User: The surface in question is a largely helical face of Avd, the diversity-generating retroelement protein from Bacteria, and the binder is a small helical protein laid across it.
Target sequence: MAESPIFVKTYDLLQWLVPRTLKFPREHRFVLATRIQTRAFDLQRALLFAAKASSARDTAQALQRADVELAELRLNLRLALDLTVLDARGYAHVARLTDEVGKLLGGWQRTLAH
Starting binder sequence: SEIEEELEKVIKLVAESKKNPEAREAAEELVEQRIRLIARVVKEFVEDGLDDEEEIEELEEAIETLLRLLRRDLEDLIAAYQ

Predicted complex (target, then binder):
């Protein structure tokens, strides 16, 4: 389970992103940083539940949750860019990390649709 | 002290997870990943410099935040297996 590509890429995302949010300017730590942190860890937890689910229905439901969490994470990362808390290079890097997770998530969801 | 308080809660939750083998396995994976993340955060703060009390306090706050998030996630994980 820990060796699966989606978990590896999700950990890569967390490992890059979370430390940066902990160093956000103080005025952005209570709301923006917290939102990003919560969404990122909720994404990881949803994927963990999907991997541990005992039925295809429960797996699909957990992956749907993960997809929502990823979408919300992206929105907050764009807000961090717009507020200049992340610079353009940082945003581009984290966008690639979220895109990698998104591709793997979509692939997993397609296997259940069949 | 706040770090110690959160850590005690995490330890208690890990002990509670052992009642269900699936919960135990998931909790152990989560804790392992979060310990690695905490180590990375400590490394980055140290590399940036801990020259004064404010920087040390920021590191303590960061560790406390990560422990609170781990505790929250362990609580949710255990609840999902009940």
């Amino acid at each position: 389970m820990a060796e699966s590509p989606i978990f590896v890429k999700t950990y890569d995302l967390l490992q890059w992103l979370v430390p940066r949010t902990l160093k956000f300017p103080r005025e952005h730590r209570f709301v923006l940083a917290t939102r990003i942190q919560t969404r990122a860890f909720d994404l990881q937890r949803a994927l963990l539940f999907a991997a541990k689910a005992s039925s295809a229905r429960d797996t699909a439901q957990a992956l749907q949750r993960a997809d929502v969490e990823l979408a919300e994470l992206r929105l907050n990362l764009r807000l961090a860019l717009d507020l200049t808390v992340l610079d353009a290079r940082g945003y581009a890097h984290v966008a690639r990390l979220t895109d990698e997770v998104g591709k793997l998530l979509g692939g997993w969801q397609r296997t259940l649709a069949h | 002290s706040e770090i110690e308080e959160e850590l005690e809660k995490v330890i208690k939750l890990v002990a509670e997870s052992k009642k269900n083998p699936e919960a135990r396995e998931a909790a152990e994976e989560l804790v392992e990943q979060r310990i690695r993340l905490i180590a990375r955060v400590v490394k980055e703060f140290v590399e940036d410099g801990l020259d004064d009390e404010e920087e040390i306090e920021e590191l303590e706050e960061a560790i406390e935040t990560l422990l609170r998030l781990l505790r929250r996630d362990l609580e949710d994980l255990i609840a999902a297996y009940q």
What does that surface offer?

Advisor: It offers greasy patches ringed by charge. Target residues Val18, Pro19, Leu22, Phe41, Leu48 and Phe49 give nonpolar contact, while Lys23, Arg26, Arg29, Arg45 and Lys52 bring positive charge. Binder helices 2 and 3 cover them. Nothing here is measured: the structures are models, and each effect on binding is a computed judgement of how well a predicted interface scores. Each trial is compared with the template, the best design so far.

User: Trial 1 takes Thr65, on binder helix 3, and makes the mutation Thr65→Val. How does it fare?

Advisor: It is predicted to bind worse, so the template stays as it is. Thr65 packs against target Leu22; Val65 makes only light contact with Leu22 and Gln37. Binder Asp73 gains packing on target Arg45, without rescuing the result. The looser contact may contribute, but the two side chains are similar in size and the contacts don't fully explain the drop.

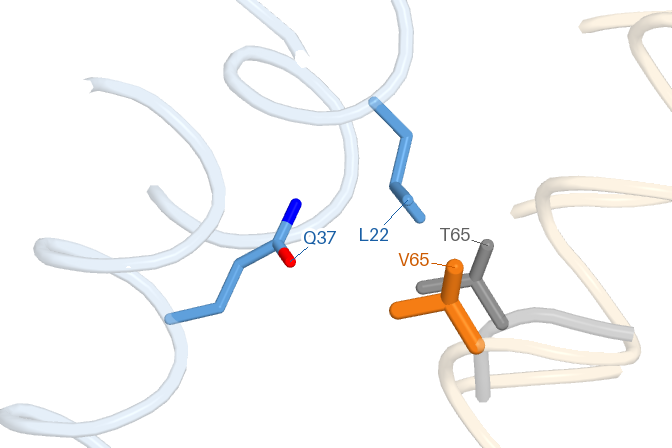
Thr65→Val with target residues Leu22 and Gln37; the old side chain is gray, the new one orange and the target blue. These views use one predicted model apiece and draw its polar contacts as dashes; the text counts only contacts that most of the models share.

User: Trial 2 moves to Ala62, also on helix 3: Ala62→Val. Does the template change?

Advisor: No. The mutation is predicted to weaken binding greatly. In the template, the small Ala62 packs on target Leu22. The variant's pose is too uncertain to read its contacts, so the cause stays open; one inference is that added bulk is poorly accommodated here.

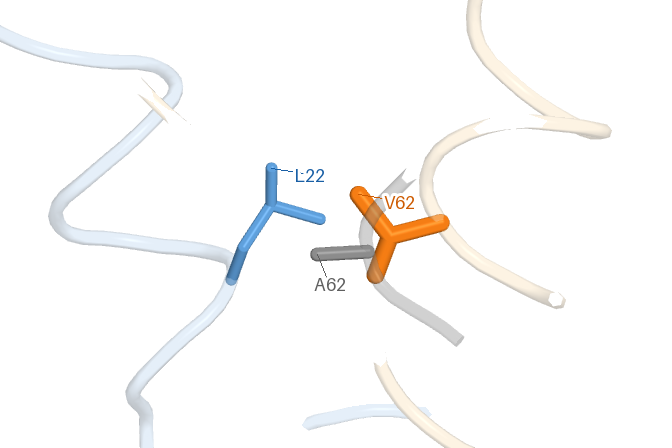
Ala62→Val beside target residue Leu22.

User: Trial 3 combines Ala15→Glu on helix 1, Glu32→Lys and Gln33→Ser on helix 2, and Asp76→Lys on helix 3. What is the prediction?

Advisor: The set is predicted to be severely damaging, and none of it is kept. Ala15 and Glu32 have no steady target contact in the template. Gln33 packs on target Tyr11 and hydrogen-bonds to Gln44, while Asp76 packs on Arg45 and forms a salt bridge with it. The variant has no reliable pose, so blame can't be divided. Lys76 would put positive charge near positive Arg45, a plausible part of the problem.

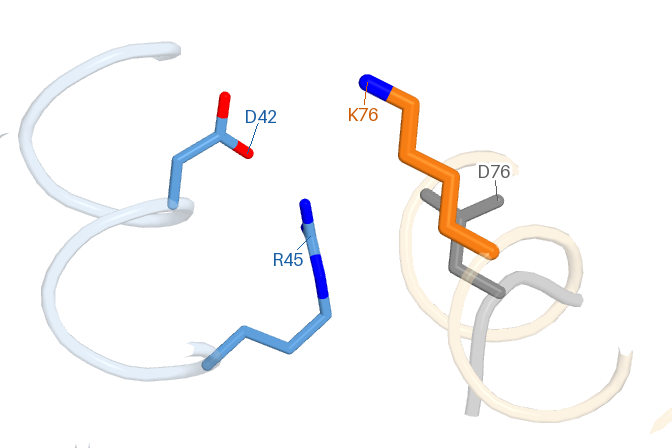
Asp76→Lys, one of the four mutations, with target residues Asp42 and Arg45.

User: Trial 4 also makes four changes: Glu29→Leu, Leu37→Lys and Arg40→Trp on helix 2, and Arg72→Met on helix 3. What happens?

Advisor: Predicted binding is far worse, and the template is unchanged. There, Glu29 pairs with target Lys52, Leu37 packs on Val18 and Phe41, Arg40 packs on Gln15, and Arg72 pairs with Asp42 while sitting near like-charged Arg45. The variant's own contacts can't be trusted. Placing a charged Lys37 against nonpolar Val18 and Phe41 is one likely cost, but the trial doesn't isolate it.

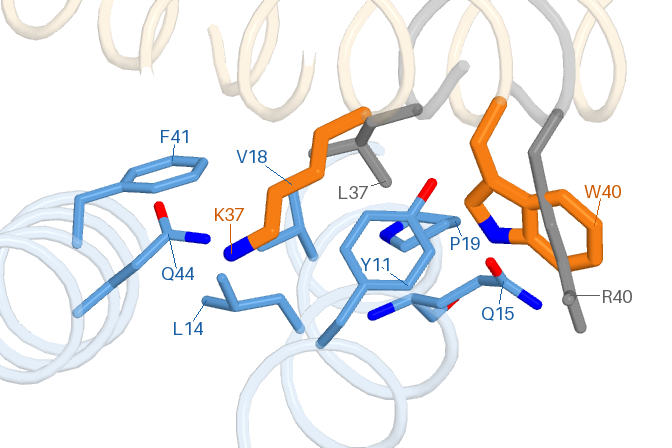
Leu37→Lys and Arg40→Trp, laid onto the earlier design's pose, near target residues Tyr11, Leu14, Gln15, Val18, Pro19, Phe41 and Gln44.

User: Trial 5 is a single mutation on helix 3, Leu69→Phe. How does it compare?

Advisor: It is predicted to bind much better, and Phe69 enters the template. Leu69 packs on target Phe41 alone; Phe69 packs on Gln37, Thr38 and Phe41. Elsewhere, binder Arg36 gains packing on Tyr11, Arg40 a hydrogen bond to Gln15, and Asp73 packing on Arg45. The likely reason is that a larger aromatic ring covers more of this partly greasy patch.

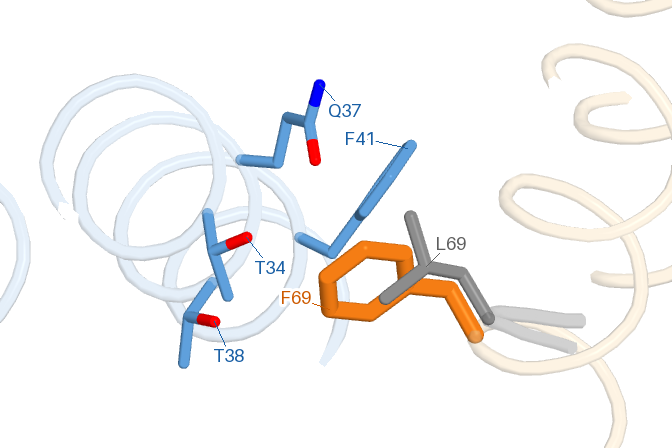
Leu69→Phe with target residues Thr34, Gln37, Thr38 and Phe41.

User: Trial 6 returns to position 62, with Ala62→Met on the Phe69 template. What is the outcome?

Advisor: The mutation is predicted to be highly damaging, so Ala62 remains. Met62 still packs on target Leu22, but binder Leu37 loses its packing on Gln15 and Glu44 loses Pro19. Together with Ala62→Val, this suggests that the position has little tolerance for a larger side chain, even a nonpolar one.

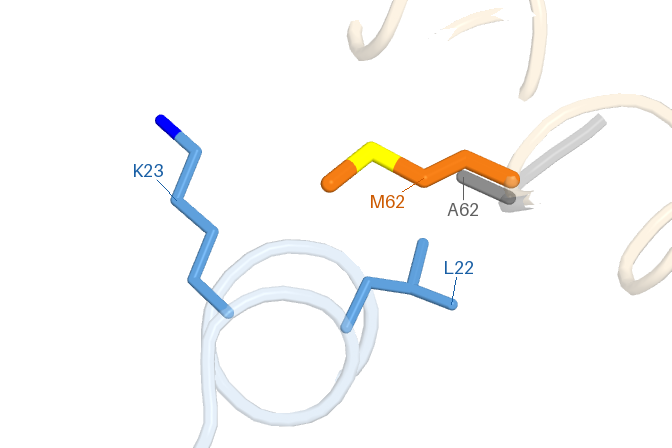
Ala62→Met with target residues Leu22 and Lys23.

User: Trial 7 is Leu77→Phe, farther along helix 3. Does the larger ring matter?

Advisor: Hardly: predicted binding is about the same, and the template keeps Leu77. Leu77 packs on target Phe49, whereas Phe77 reaches Arg45, Leu48 and Phe49. Binder Phe45 also gains packing on Leu22. The contacts don't show why this wider reach brings no clear benefit; perhaps Leu77 already fills the site well enough.

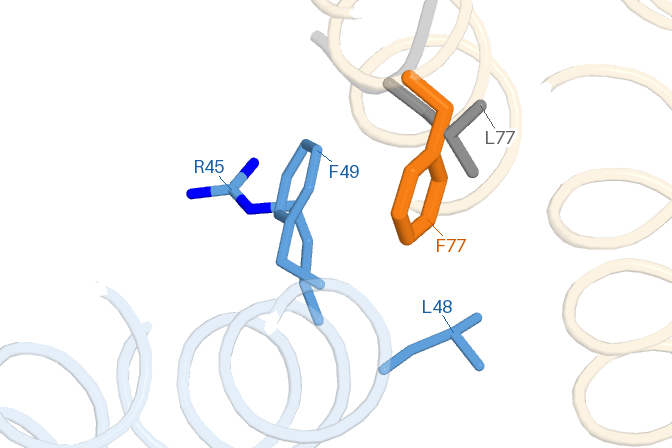
Leu77→Phe with target residues Arg45, Leu48 and Phe49.

User: Trial 8 shortens an acidic side chain on helix 3: Glu58→Asp. Is the change felt?

Advisor: It is predicted to be tolerated, with no clear gain, so Glu58 stays in the template. Both residues form salt bridges with target Arg26 and Arg29, and the preserved negative charge probably explains the tolerance. Other contacts shift: binder Glu25 and Glu29 lose their links to Lys52, while Tyr81 packs on Lys52, Leu37 packs on Pro19, and the backbone of Gln33 hydrogen-bonds to Tyr11.

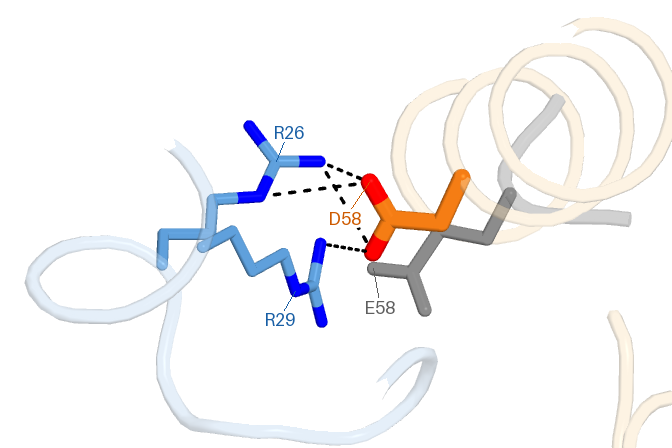
Glu58→Asp with target residues Arg26 and Arg29.

User: Trial 9 goes to the middle of helix 2 with Arg34→Tyr. What does the model predict?

Advisor: It predicts much weaker binding, and Arg34 is retained. Arg34 packs on target Phe41 and hydrogen-bonds to Gln44; Tyr34 keeps only the packing. Binder Glu25 also loses packing on Lys52, and Leu37 loses packing on Gln15 and its backbone hydrogen bond to Tyr11. Losing the polar link to Gln44 is a reasonable partial explanation.

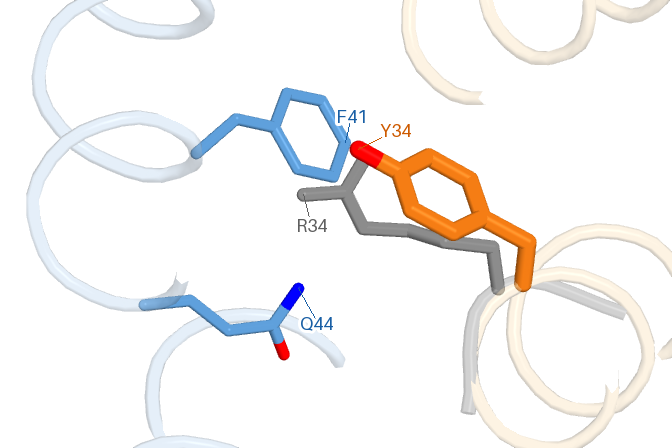
Arg34→Tyr with target residues Phe41 and Gln44.

User: Trial 10 tries a closer relative at the same position, Arg34→Lys. Is that enough?

Advisor: No, it is predicted to bind worse, though the drop is smaller than with Tyr, and the template stands. Lys34 packs on target Phe41 but also lacks the hydrogen bond to Gln44. Binder Leu30 gains packing on Leu48, while Leu37 again loses its backbone hydrogen bond to Tyr11. Positive charge alone doesn't seem to replace what Arg34 provides.

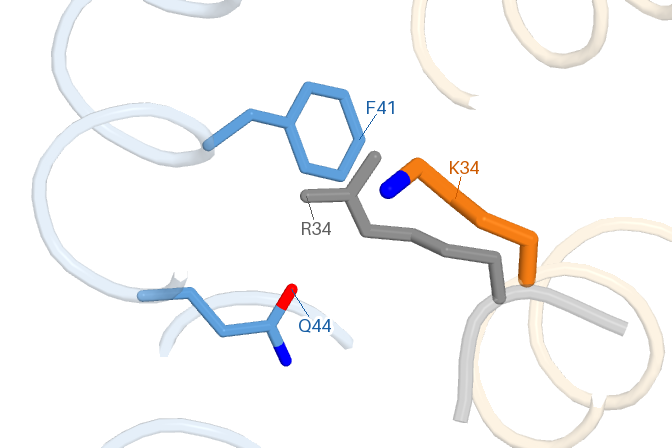
Arg34→Lys with target residues Phe41 and Gln44.

User: Trial 11 revisits position 69 with Phe69→Arg. What does a charged side chain do there?

Advisor: It is predicted to weaken binding, and Phe69 stays. Arg69 still packs on target Phe41 and adds a salt bridge with Asp42, but it gives up Gln37 and Thr38. Glu25 and Glu29 on the binder lose contact with Lys52, while Leu37 gains Pro19 and Tyr81 gains Lys52. The new charge pair apparently doesn't repay the lost aromatic packing.

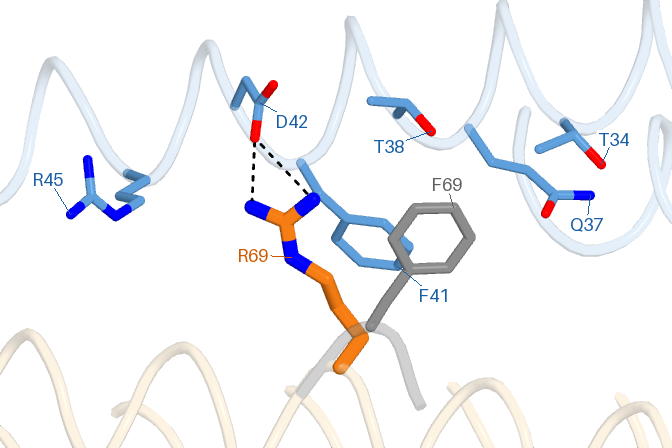
Phe69→Arg with target residues Thr34, Gln37, Thr38, Phe41, Asp42 and Arg45.

User: Trial 12 joins Arg36→Phe, Leu37→Tyr and Arg40→Asn on helix 2 with Phe69→Asp on helix 3. What follows?

Advisor: The combination is predicted to bind far worse, and the template is untouched. Its Arg36 packs on target Tyr11; Leu37 packs on Gln15, Val18 and Phe41 and makes a backbone hydrogen bond to Tyr11; Arg40 packs on and hydrogen-bonds to Gln15; Phe69 packs on Gln37, Thr38 and Phe41. The variant's pose is unreliable. Putting an acid in place of the Phe69 ring probably hurts, but the other changes may too.

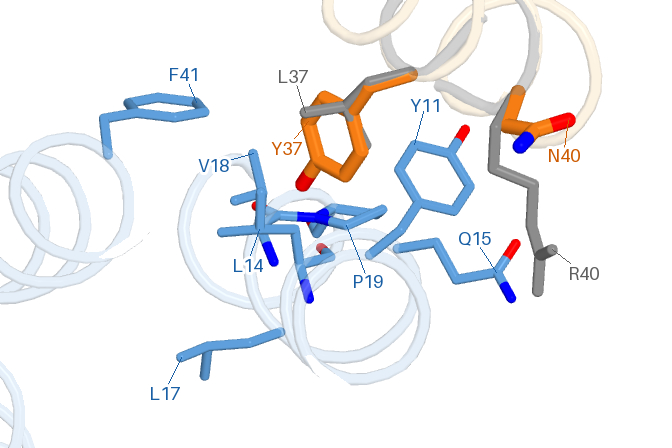
Leu37→Tyr and Arg40→Asn, laid onto the earlier design's pose, near target residues Tyr11, Leu14, Gln15, Leu17, Val18, Pro19 and Phe41.

User: Trial 13 puts an aromatic residue at position 58: Glu58→Tyr. How does that compare with the acid?

Advisor: It is predicted to bind worse, so Glu58 remains. Tyr58 packs on target Leu22 and Arg29 but loses the salt bridges with Arg26 and Arg29. Binder Leu37 and Arg40 gain Pro19, and Phe45 gains Leu22; Glu25 and Glu29 lose Lys52. Those Lys52 losses also accompany the tolerated Glu58→Asp, so the missing negative charge is the likelier cause.

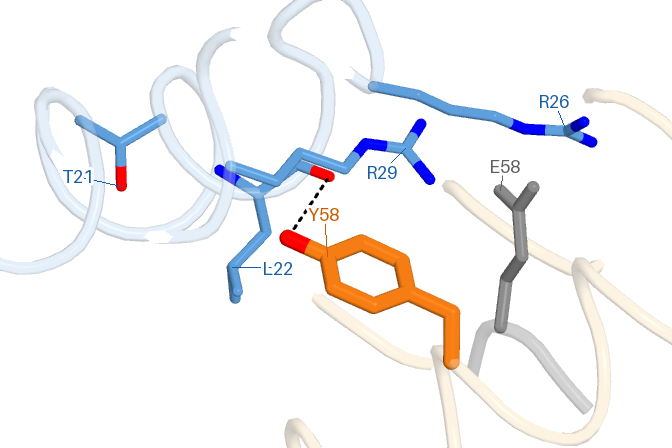
Glu58→Tyr with target residues Thr21, Leu22, Arg26 and Arg29.

User: Trial 14 lengthens an acid on helix 3, Asp73→Glu. Does it keep its role?

Advisor: It doesn't; the mutation is predicted to be damaging, and Asp73 is kept. Asp73 packs on and pairs with target Arg45, despite sitting near like-charged Asp42. Glu73 packs on Phe41 instead, without the salt bridge. Binder Arg72 also loses its pairing with Asp42, and Leu37 its backbone hydrogen bond to Tyr11, though Leu37 gains Pro19. The longer side chain seems less suited to holding this charge network.

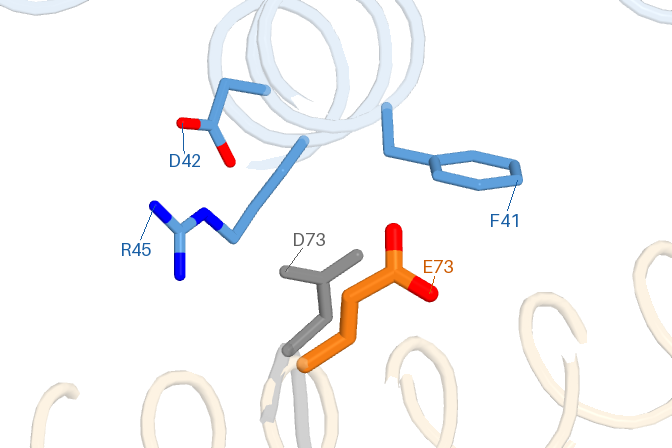
Asp73→Glu with target residues Phe41, Asp42 and Arg45.

User: Trial 15 is Leu30→Asn, on helix 2. What does the swap do?

Advisor: It is predicted to weaken binding greatly, and the template keeps Leu30. Leu30 makes only light contact with target Gln44 and Leu48, and Asn30 makes no steady contact. Elsewhere, Glu29 loses its salt bridge with Lys52, Leu37 its backbone hydrogen bond to Tyr11, and Glu44 its packing on Pro19. A polar side chain may suit this site poorly, though such light contact alone hardly explains so large a drop.

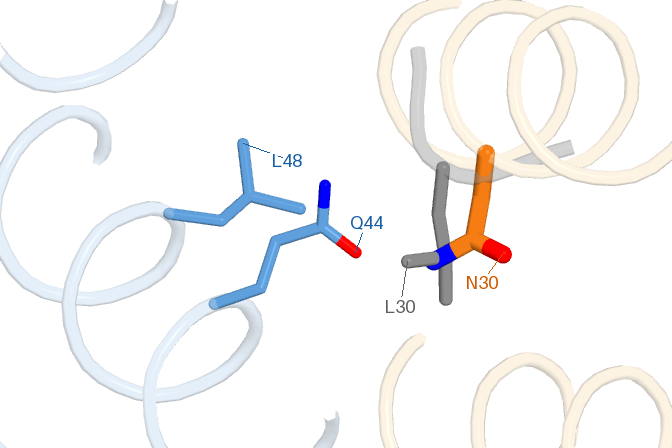
Leu30→Asn with target residues Gln44 and Leu48.

User: Trial 16 tests Asp76→Tyr on helix 3, exchanging an acid for an aromatic ring. What is the result?

Advisor: It is predicted to strengthen binding, and Tyr76 joins Phe69 in the template. Asp76 packs on target Arg45 and forms a salt bridge with it. Tyr76 gives up the bridge but packs on both Arg45 and Phe49. The broader aromatic contact plausibly outweighs the lost charge pair.

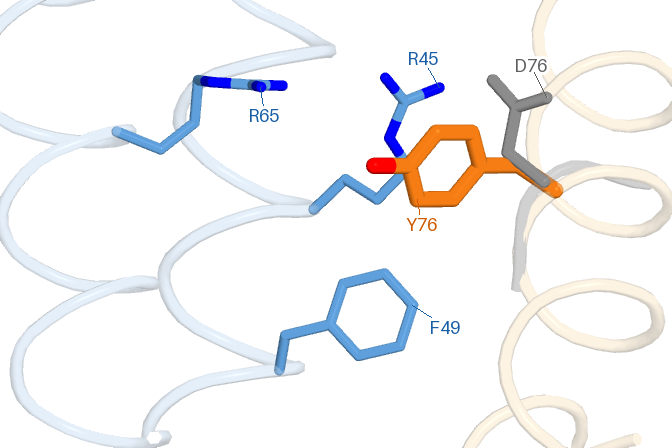
Asp76→Tyr with target residues Arg45, Phe49 and Arg65.

User: Trial 17 changes Arg34→Met and Val41→Tyr on helix 2, plus Tyr76→Gln and Ala80→Ile on helix 3. How does the group perform?

Advisor: Predicted binding is far worse, and all four are dropped. Met34 packs on target Phe41 but lacks the hydrogen bond to Gln44. Tyr41 adds Lys23 to Val41's contacts with Pro19 and Leu22. Gln76 hydrogen-bonds to and packs on Arg45 but loses Phe49, which Ile80 still touches, as Ala80 does. Binder Leu37, Arg40 and Glu44 lose links to Tyr11, Gln15 and Pro19, respectively. The missing Gln44 bond echoes the other Arg34 trials, but this group can't isolate its effect.

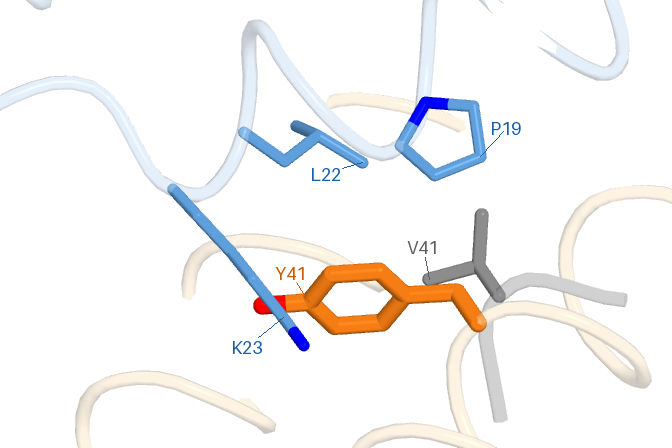
Val41→Tyr, one of the four mutations, with target residues Pro19, Leu22 and Lys23.

User: Trial 18 returns to position 30 with Leu30→Gln, a longer polar side chain than Asn. Does length help?

Advisor: Not by this prediction, which again has binding much weaker; Leu30 stays. Gln30 lightly touches the same target residues as Leu30, Gln44 and Leu48. Nearby, Glu25 loses packing on Lys52, Ala26 on Leu48, and Arg34 its hydrogen bond to Gln44, while Leu37 gains Pro19. With the direct contacts so alike, the polar character of Gln30 is a possible cause, not a proven one.

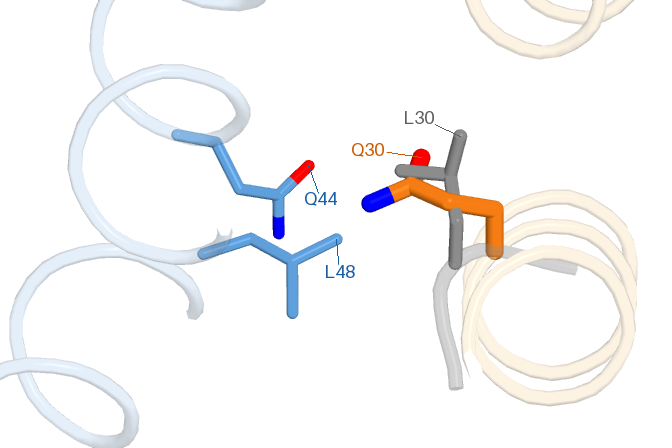
Leu30→Gln with target residues Gln44 and Leu48.

User: Trial 19 makes four mutations along helix 2: Ala26→Ile, Glu29→Tyr, Gln33→Thr and Arg40→Lys. Where does this leave the template?

Advisor: The set is predicted to be advantageous, and all four enter the template. Ala26 packs on target Leu48; Ile26 adds Phe49 and Lys52. Glu29 packs on Met1 and pairs with Lys52; Tyr29 trades that bridge for packing on Met1, Ala2, Phe7 and Leu48. Thr33 keeps Gln33's packing on Tyr11 and hydrogen bond to Gln44. Lys40 replaces Arg40's hydrogen bond to Gln15 with packing on Gln15 and Pro19.

Elsewhere, Glu22 gains Lys52 and Leu37 gains Pro19, while Leu37 loses its links to Tyr11 and Gln15, and Glu44 loses Pro19. Added nonpolar surface at 26 and 29 is a likely contributor, but no single mutation can claim the gain.

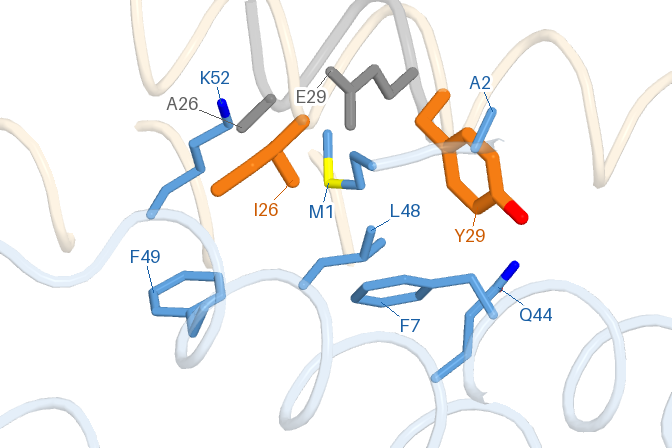
Glu29→Tyr and Ala26→Ile with target residues Met1, Ala2, Phe7, Gln44, Leu48, Phe49 and Lys52.

User: Which design finishes best, and what does this target want from a binder?

Advisor: The trial 19 design is the overall best, and is predicted to bind far better than the starting one. It carries Ala26→Ile, Glu29→Tyr, Gln33→Thr, Arg40→Lys, Leu69→Phe and Asp76→Tyr.
Final binder sequence: SEIEEELEKVIKLVAESKKNPEAREIAEYLVETRIRLIAKVVKEFVEDGLDDEEEIEELEEAIETLLRFLRRDLEYLIAAYQ

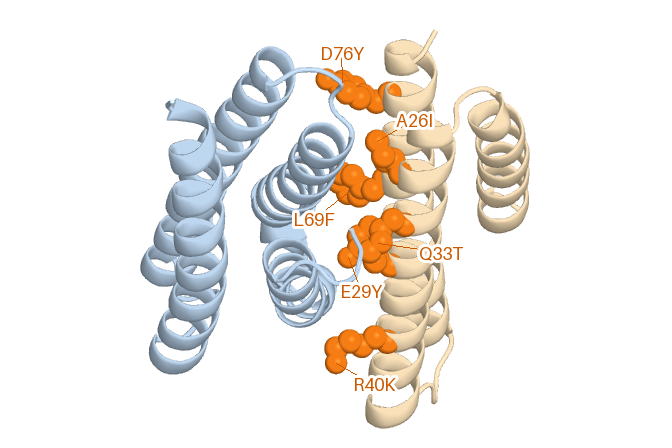
The whole final complex, with the target pale blue, the binder pale orange, and the side chains that differ from the start shown as orange spheres.

The predictions favor aromatic packing on helix 3. Position 69 wants Phe against target Gln37, Thr38 and Phe41; Leu and Arg both rank lower. Position 76 favors Tyr over Asp, across Arg45 and Phe49. Bigger isn't always better, though: position 62 wants small Ala beside Leu22, position 65 prefers Thr to Val, and Phe offers no clear gain over Leu at 77.

Charge needs the right place and shape. An acid at 58 suits Arg26 and Arg29, with Glu and Asp about equal, whereas position 73 favors Asp over Glu near Arg45. At 34, Arg is preferred to Lys or Tyr, with packing on Phe41 and a hydrogen bond to Gln44.

On helix 2, keep Leu30 near Leu48 and avoid Asn or Gln there. Leu37 fits the nonpolar surface of Val18, Pro19 and Phe41, but its replacements were tried only in groups, so that advice is less certain. Ile26, Tyr29, Thr33 and Lys40 are favored as a set; their separate value is unknown. Above all, avoid trading well-placed packing for a new charge, or adding bulk beside Leu22 at position 62.